Biochemist: A histidine sits on a strand at this site, in company with a phenylalanine and a methionine from a short helix. The target is PTS glucose transporter subunit IIA from Bacillota, with this sequence: MNNRISDVTTNSNLTKIKQKTHKLSVFSPIKGEIIPLSEVADEAFAMEILGKGVGIILSEGLVVAPVDGIITTLFPTLHAIGITSNDGVELLIHVGLDTVQLDGEGFNAFVKQGDNVIQGQKLLKFDIEKIQKAGYSITTPVVVTNTASYLSVVKESVQSIEGGDLLLTITVS

The starting design is an 83-residue minibinder: PDERALEEFKRDFLRDVYYYYKIDPAKVRLELDVRADGGNEAELIYTIIVGDKEAEVVIKYKRGKFFALLFNENGHLIDFKSR

This is the structural model for those sequences.
Amino acid sequence: MNNRISDVTTNSNLTKIKQKTHKLSVFSPIKGEIIPLSEVADEAFAMEILGKGVGIILSEGLVVAPVDGIITTLFPTLHAIGITSNDGVELLIHVGLDTVQLDGEGFNAFVKQGDNVIQGQKLLKFDIEKIQKAGYSITTPVVVTNTASYLSVVKESVQSIEGGDLLLTITVS
Amino acid sequence: PDERALEEFKRDFLRDVYYYYKIDPAKVRLELDVRADGGNEAELIYTIIVGDKEAEVVIKYKRGKFFALLFNENGHLIDFKSR
Repeated sequence: MNNRISDVTTNSNLTKIKQKTHKLSVFSPIKGEIIPLSEVADEAFAMEILGKGVGIILSEGLVVAPVDGIITTLFPTLHAIGITSNDGVELLIHVGLDTVQLDGEGFNAFVKQGDNVIQGQKLLKFDIEKIQKAGYSITTPVVVTNTASYLSVVKESVQSIEGGDLLLTITVS
Repeated sequence: PDERALEEFKRDFLRDVYYYYKIDPAKVRLELDVRADGGNEAELIYTIIVGDKEAEVVIKYKRGKFFALLFNENGHLIDFKSR
């Protein structure tokens, strides 16, 4: 059970304890234009089967670490990467849509599965033009795959984002 | 959902998993652990066993769409597909 003190209303000591434990930040792994996840043209993302998050229409061929954590999954085709933060947030970054079919062409990794990473560290590089010329979307979902563990996952209200900017705020119940 | 369509989707997904993860299909055991059907939805949970390693495949049917999710032994998502 999360230990909620029922009378933590405004006591400064209790407020300090509450503020230290209740929100987690996820920073953008990529540069581009934010769209609602529901507008991503892949039902596994749009229907939140894989969790809450956003889509980002890429403008740069670089993925950086969105949190301090561990690379928990590096897809064999290097088009997607899973990271678990030090606080237990599980994230999937999926470069483009249907890009598994490129079979690794145009993707390079700076990391390996199991590596510790720090926020902002380079993870993947890829060729946006190669993706587009092959006929695939560059819309890139960023999702919290363990969304069910949290009270909320809320995106920033911005249209454009840089790598390393605040992207999602997660409320822990 | 149509049982033939469900089996075809499952087979297609697993074939791709075996290809991308370099798994010899002849060495794979697939065990159905859970089957839940209700309304126009379905969920099937399989254990994939290759040697001493295990993975979990969840096959879902929801709102006319099929979904597959693959989880490693630690419960982390490592592949998925929709149709």

How do the two meet?

Structural biologist: The structures and binding effects here all come from computation, and none is an experimental finding. The binder's strands and loops lie against the target's D42 to L50 stretch, T72, T73 and that histidine, H94. Its first helix reaches target P76, T77, V100 and D103. Each variant is compared with the working design, meaning the best so far.

Biochemist: How does F67V change binding?

Structural biologist: It erodes predicted binding. On the binder's fourth strand, F67 rests against target E43, A44, M47 and I49. Valine keeps only A44 and I49, and binder K62 also loses M47. The smaller side chain probably cannot span the patch, so F67 stays.

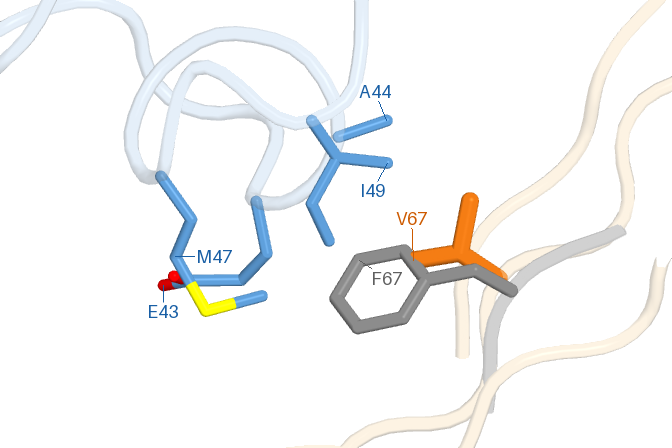
F67V beside target E43, A44, M47 and I49, with the old side chain gray, the new one orange and target residues blue. Each close-up shows one of several predicted models, with close polar atoms joined by dashes; the text counts only contacts that most of the models share.

Biochemist: Does F80H leave binding unchanged?

Structural biologist: No, predicted binding drops sharply. F80, on the binder's fifth strand, nestles among target A44, F45, L50, L92 and H94. With histidine, the binder has no reliable placement. A smaller, more polar ring plausibly suits these largely greasy surroundings poorly.

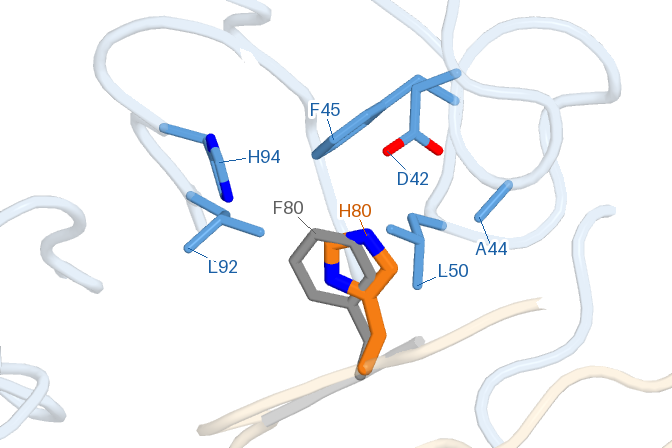
F80H with target A44, F45, L50, L92 and H94.

Biochemist: Would the L77I variant bind less well than the working design?

Structural biologist: No, it is predicted to bind better, and L77I is carried forward. This binder loop residue keeps its backbone hydrogen bond to target T73 while giving up its contact with target L50. Those contacts don't explain the gain.

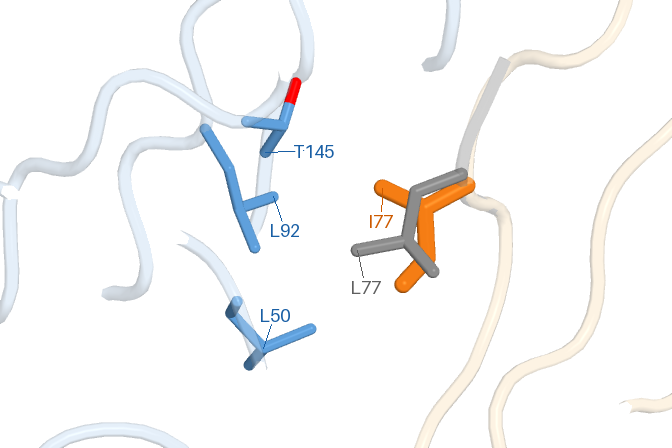
L77I with target L50, L92 and T145.

Biochemist: Consider Y21V. Does it raise, lower or preserve binding?

Structural biologist: It lowers modelled binding greatly. Y21, in the binder's first helix, leans on target P76, whereas valine finds no lasting partner. Binder Y19 also loses its hydrogen bond to target D103, and binder Y20 leaves target T77 and V100. Aromatic rings stack well on proline, and this pairing may hold the helix against the target.

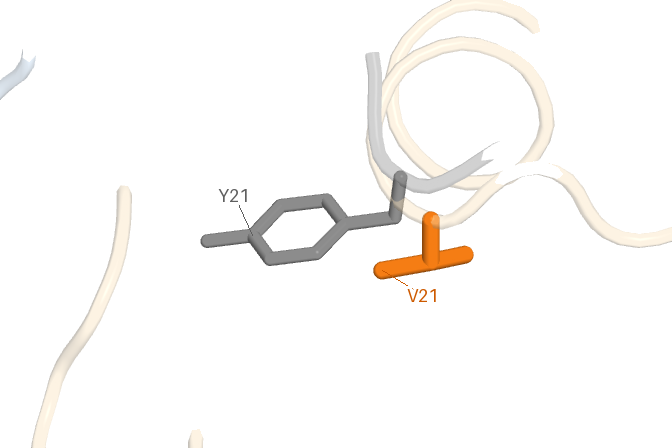
Y21V, with the old binder laid onto the new pose and no target residue near enough to draw.

Biochemist: If we introduce I78R, should we expect an improvement?

Structural biologist: No, expect a steep decline. On the binder's fifth strand, isoleucine and arginine both touch target T73, so the contacts alone don't account for it. Perhaps a long, charged chain fits poorly where a compact hydrophobic one sits.

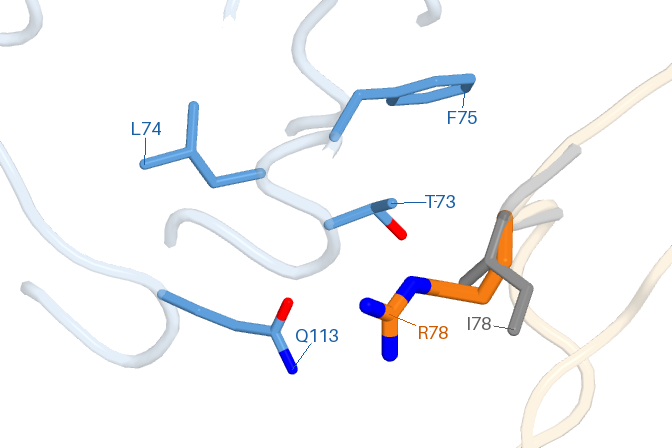
I78R with target T73, L74, F75 and Q113.

Biochemist: Does F67Y make the binder stick better?

Structural biologist: No, it makes predicted binding much worse. Tyrosine retains target E43, A44 and I49 but loses M47. Binder K65 loses a salt bridge to target E43, and binder F80 trades target A44 for L92. Making room for the added hydroxyl may shift the sheet.

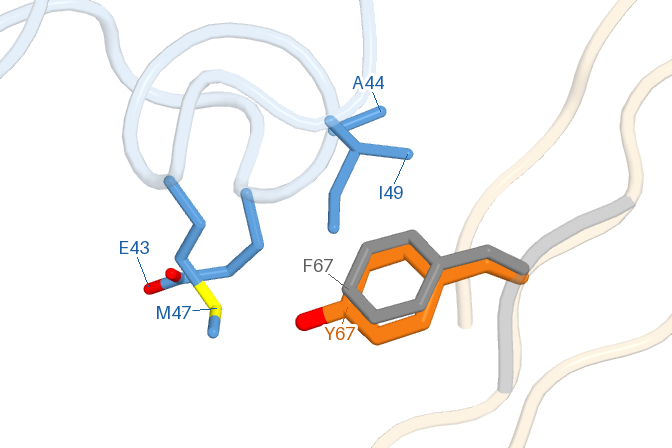
F67Y with target E43, A44, M47 and I49.

Biochemist: Briefly, what does I78Y do to binding?

Structural biologist: It severely weakens computed binding. Isoleucine lies against target T73, while the tyrosine variant yields no trustworthy bound structure. Taken with arginine, this suggests limited room for longer side chains.

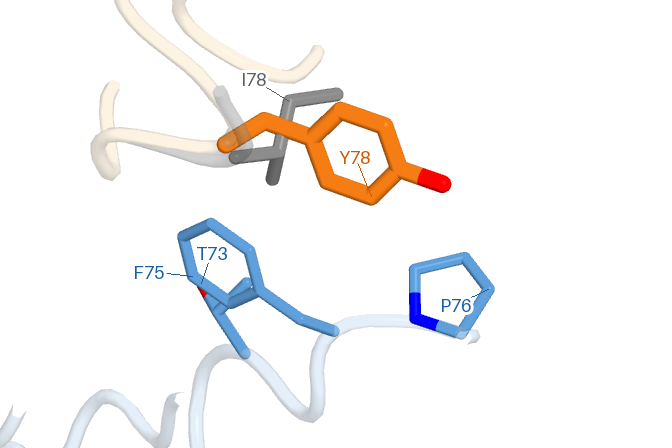
I78Y with target T73, F75 and P76.

Biochemist: Is binding the same with K60L?

Structural biologist: No, predicted binding goes up, so K60L joins L77I in the working design. Lysine, on the binder's third strand, has no stable target contact, while leucine just grazes target I49. Replacing a charge with a sizeable nonpolar group may extend the hydrophobic face, though the direct contact is marginal.

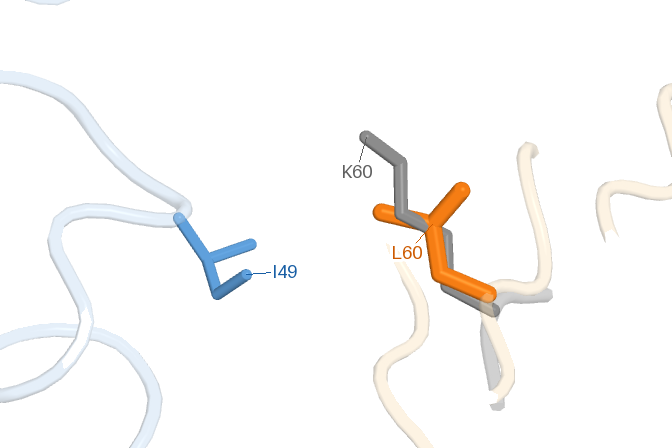
K60L with target I49.

Biochemist: Would L69R bind less well than the working design?

Structural biologist: Yes, far less well in the prediction. L69, on the binder's fourth strand, covers target I49 and L50. With arginine, the docking becomes uncertain. Burying a charge against those aliphatic side chains would probably be costly.

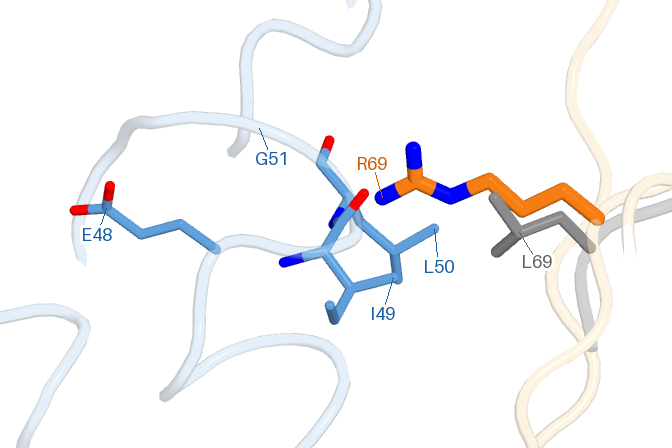
L69R laid onto the earlier design's pose, with target E48, I49, L50 and G51.

Biochemist: Take I78H. Does binding rise, fall or hold?

Structural biologist: Predicted binding falls a long way. The isoleucine contact with target T73 gives way to a complex that cannot be placed reliably. Histidine, tyrosine and arginine are all more polar than isoleucine and lack its strand-favoring beta branch, so polarity or shape could be responsible.

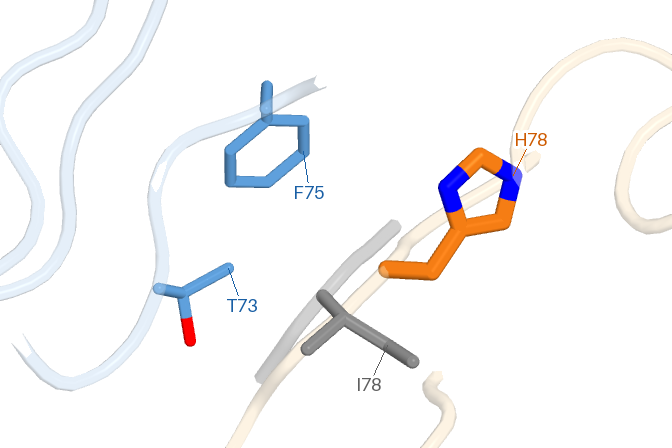
I78H with target T73 and F75.

Biochemist: Should we expect D33E to improve the binder?

Structural biologist: No, expect a large decline. Neither aspartate nor glutamate at this position on the binder's first strand makes a persistent target contact. The change keeps the charge and adds only a methylene, and the contacts offer no explanation.

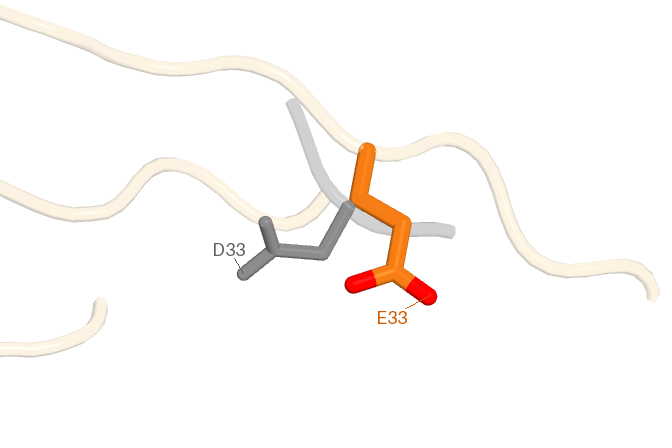
D33E, with no target residue near enough to draw.

Biochemist: In your view, does F80L give a better grip on the target?

Structural biologist: No, the modelled grip is much poorer. Leucine keeps target F45 and L50 and picks up F75, but loses A44 and H94. Binder L69 also loses target I49. Alongside F80H, this suggests that the pocket needs both a broad ring and nonpolar character.

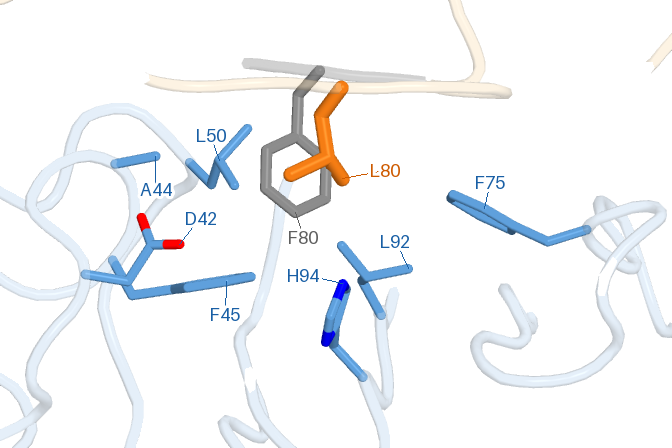
F80L with target A44, F45, L50, F75 and H94.

Biochemist: In short, how does H76Q affect binding?

Structural biologist: It reduces predicted binding. Either residue in this binder loop touches target T72, but with glutamine the neighboring I77 loses a contact with target L50 that it makes in the current working design. The ring may help position the loop, though that is tentative.

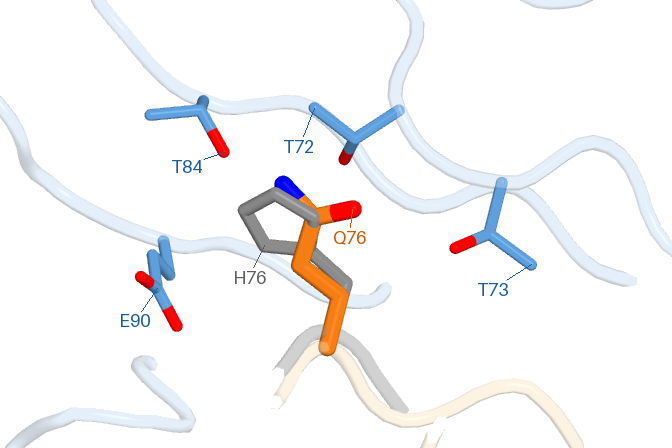
H76Q with target T72, T73, T84 and E90.

Biochemist: With K60L now present, does F67Y leave binding unchanged?

Structural biologist: No, computed binding goes down steeply. Tyrosine again misses target M47, and binder F80 again exchanges target A44 for L92. Binder I77 gains target T145, which apparently does not compensate.

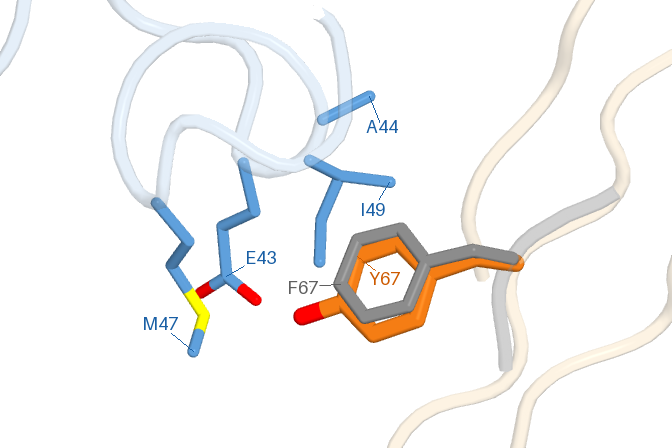
F67Y near target E43, A44, M47 and I49.

Biochemist: Would the L60A variant hold the target less well?

Structural biologist: Yes, it is predicted to hold much less well. Leucine's light touch on target I49 disappears, and binder I77 loses target L50. Alanine instead meets I5 near the target's N-terminus, as do binder V58, K62 and L69. That segment may be filling space the leucine vacates, and the added contacts bring no predicted benefit overall.

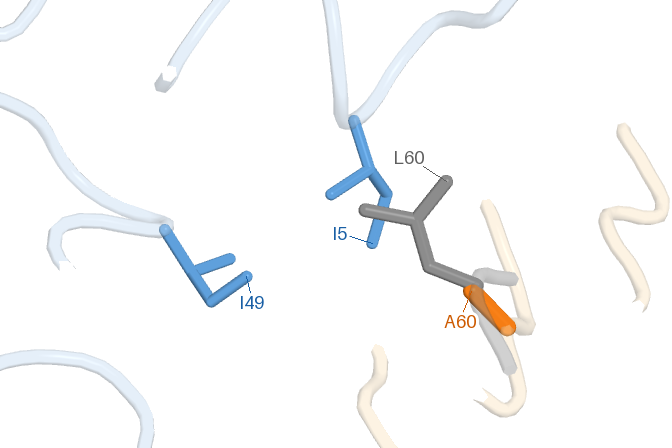
L60A with target I5 and I49.

Biochemist: Consider L69I. Does it strengthen, weaken or preserve binding?

Structural biologist: It strengthens predicted binding, and the working design becomes K60L+L69I+L77I. Isoleucine covers target I49 and L50 just as leucine does. Meanwhile, binder I77 gains target T145 and loses both target L50 and its backbone hydrogen bond to target T73. Beta branching may suit the strand while keeping the nonpolar surface that arginine would disrupt.

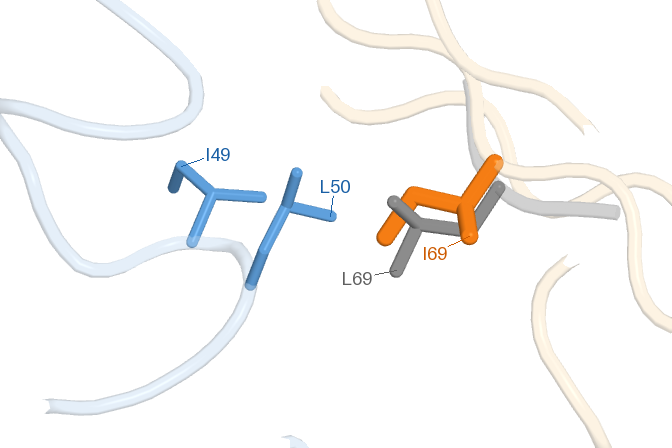
L69I with target I49 and L50.

Biochemist: If we introduce R63K, should the binder improve?

Structural biologist: No, expect no meaningful change, so R63 stays. Both residues lie against target M47 from a binder loop, although binder K62 loses its own contact with that methionine. Each offers a long aliphatic stem with a positive tip, which may be enough here.

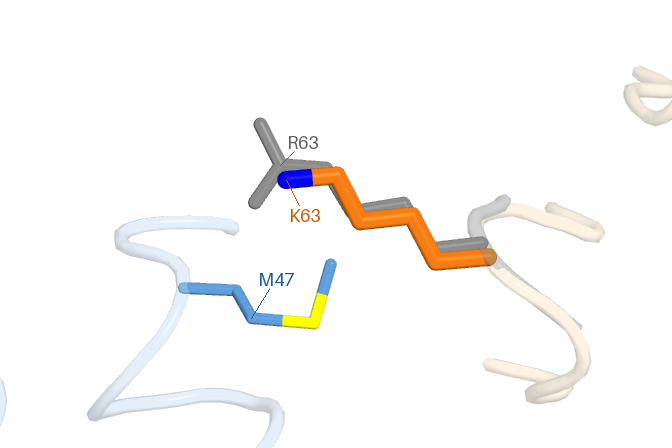
R63K with target M47.

Biochemist: Does F67Y make the binder stick better with L69I in place?

Structural biologist: No, predicted binding is far worse. Tyrosine now forms a hydrogen bond to target E43 and still touches A44 and I49. Yet both it and binder K62 lose target M47, and binder F80 loses target A44. Every replacement tried at position 67 gives up M47, which suggests that covering this methionine matters more than the added hydrogen bond.

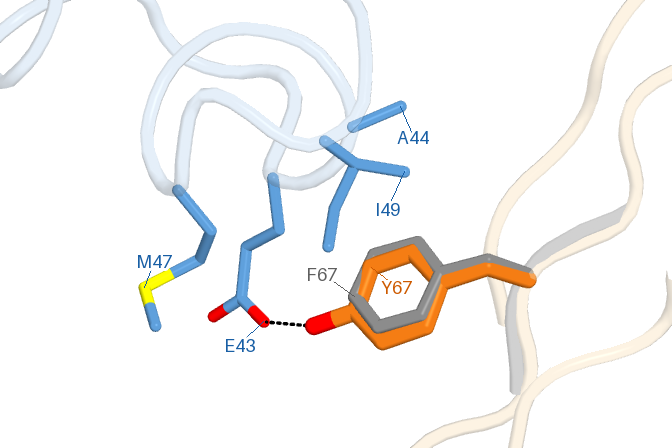
F67Y alongside target E43, A44, M47 and I49.

Biochemist: Which design comes out best overall?

Structural biologist: K60L+L69I+L77I does. It is predicted to bind far better than the start, and its interface is modelled with confidence. Its sequence is: PDERALEEFKRDFLRDVYYYYKIDPAKVRLELDVRADGGNEAELIYTIIVGDKEAEVVILYKRGKFFAILFNENGHIIDFKSR

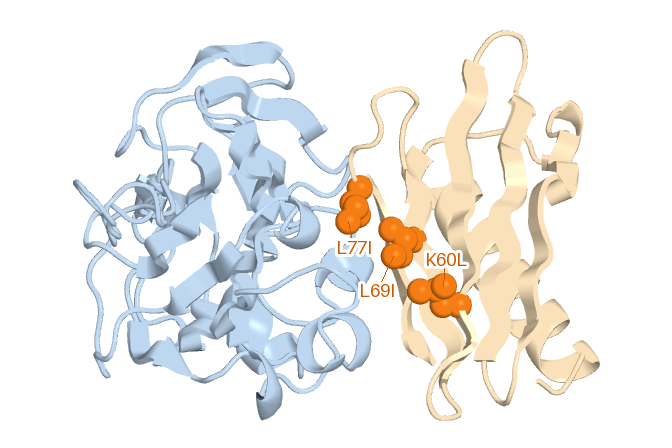
The whole final complex, with the target pale blue, the binder pale orange and the K60L+L69I+L77I side chains as orange spheres.

Biochemist: What does this target want from a binder?

Structural biologist: The predictions favor a nonpolar sheet face built around two phenylalanines: binder F67 over target E43, A44, M47 and I49, and binder F80 among target A44, F45, L50 and H94. Around them, they favor leucine at binder position 60 beside target I49, isoleucine at 69 on target I49 and L50, and isoleucine at 78 on target T73. Binder Y21 on target P76 appears to secure the helix. In the binder's loops, histidine is preferred to glutamine at 76 and isoleucine to leucine at 77, while arginine and lysine serve about equally at 63.

They disfavor shrinking the side chains at binder positions 21, 60, 67 and 80, putting more polar rings at 67, 78 or 80, and placing arginine at 69 or 78. They also favor keeping binder D33, for reasons the contacts don't reveal. Where phenylalanine covers the target's methionine, even one added hydroxyl is predicted to cost a great deal.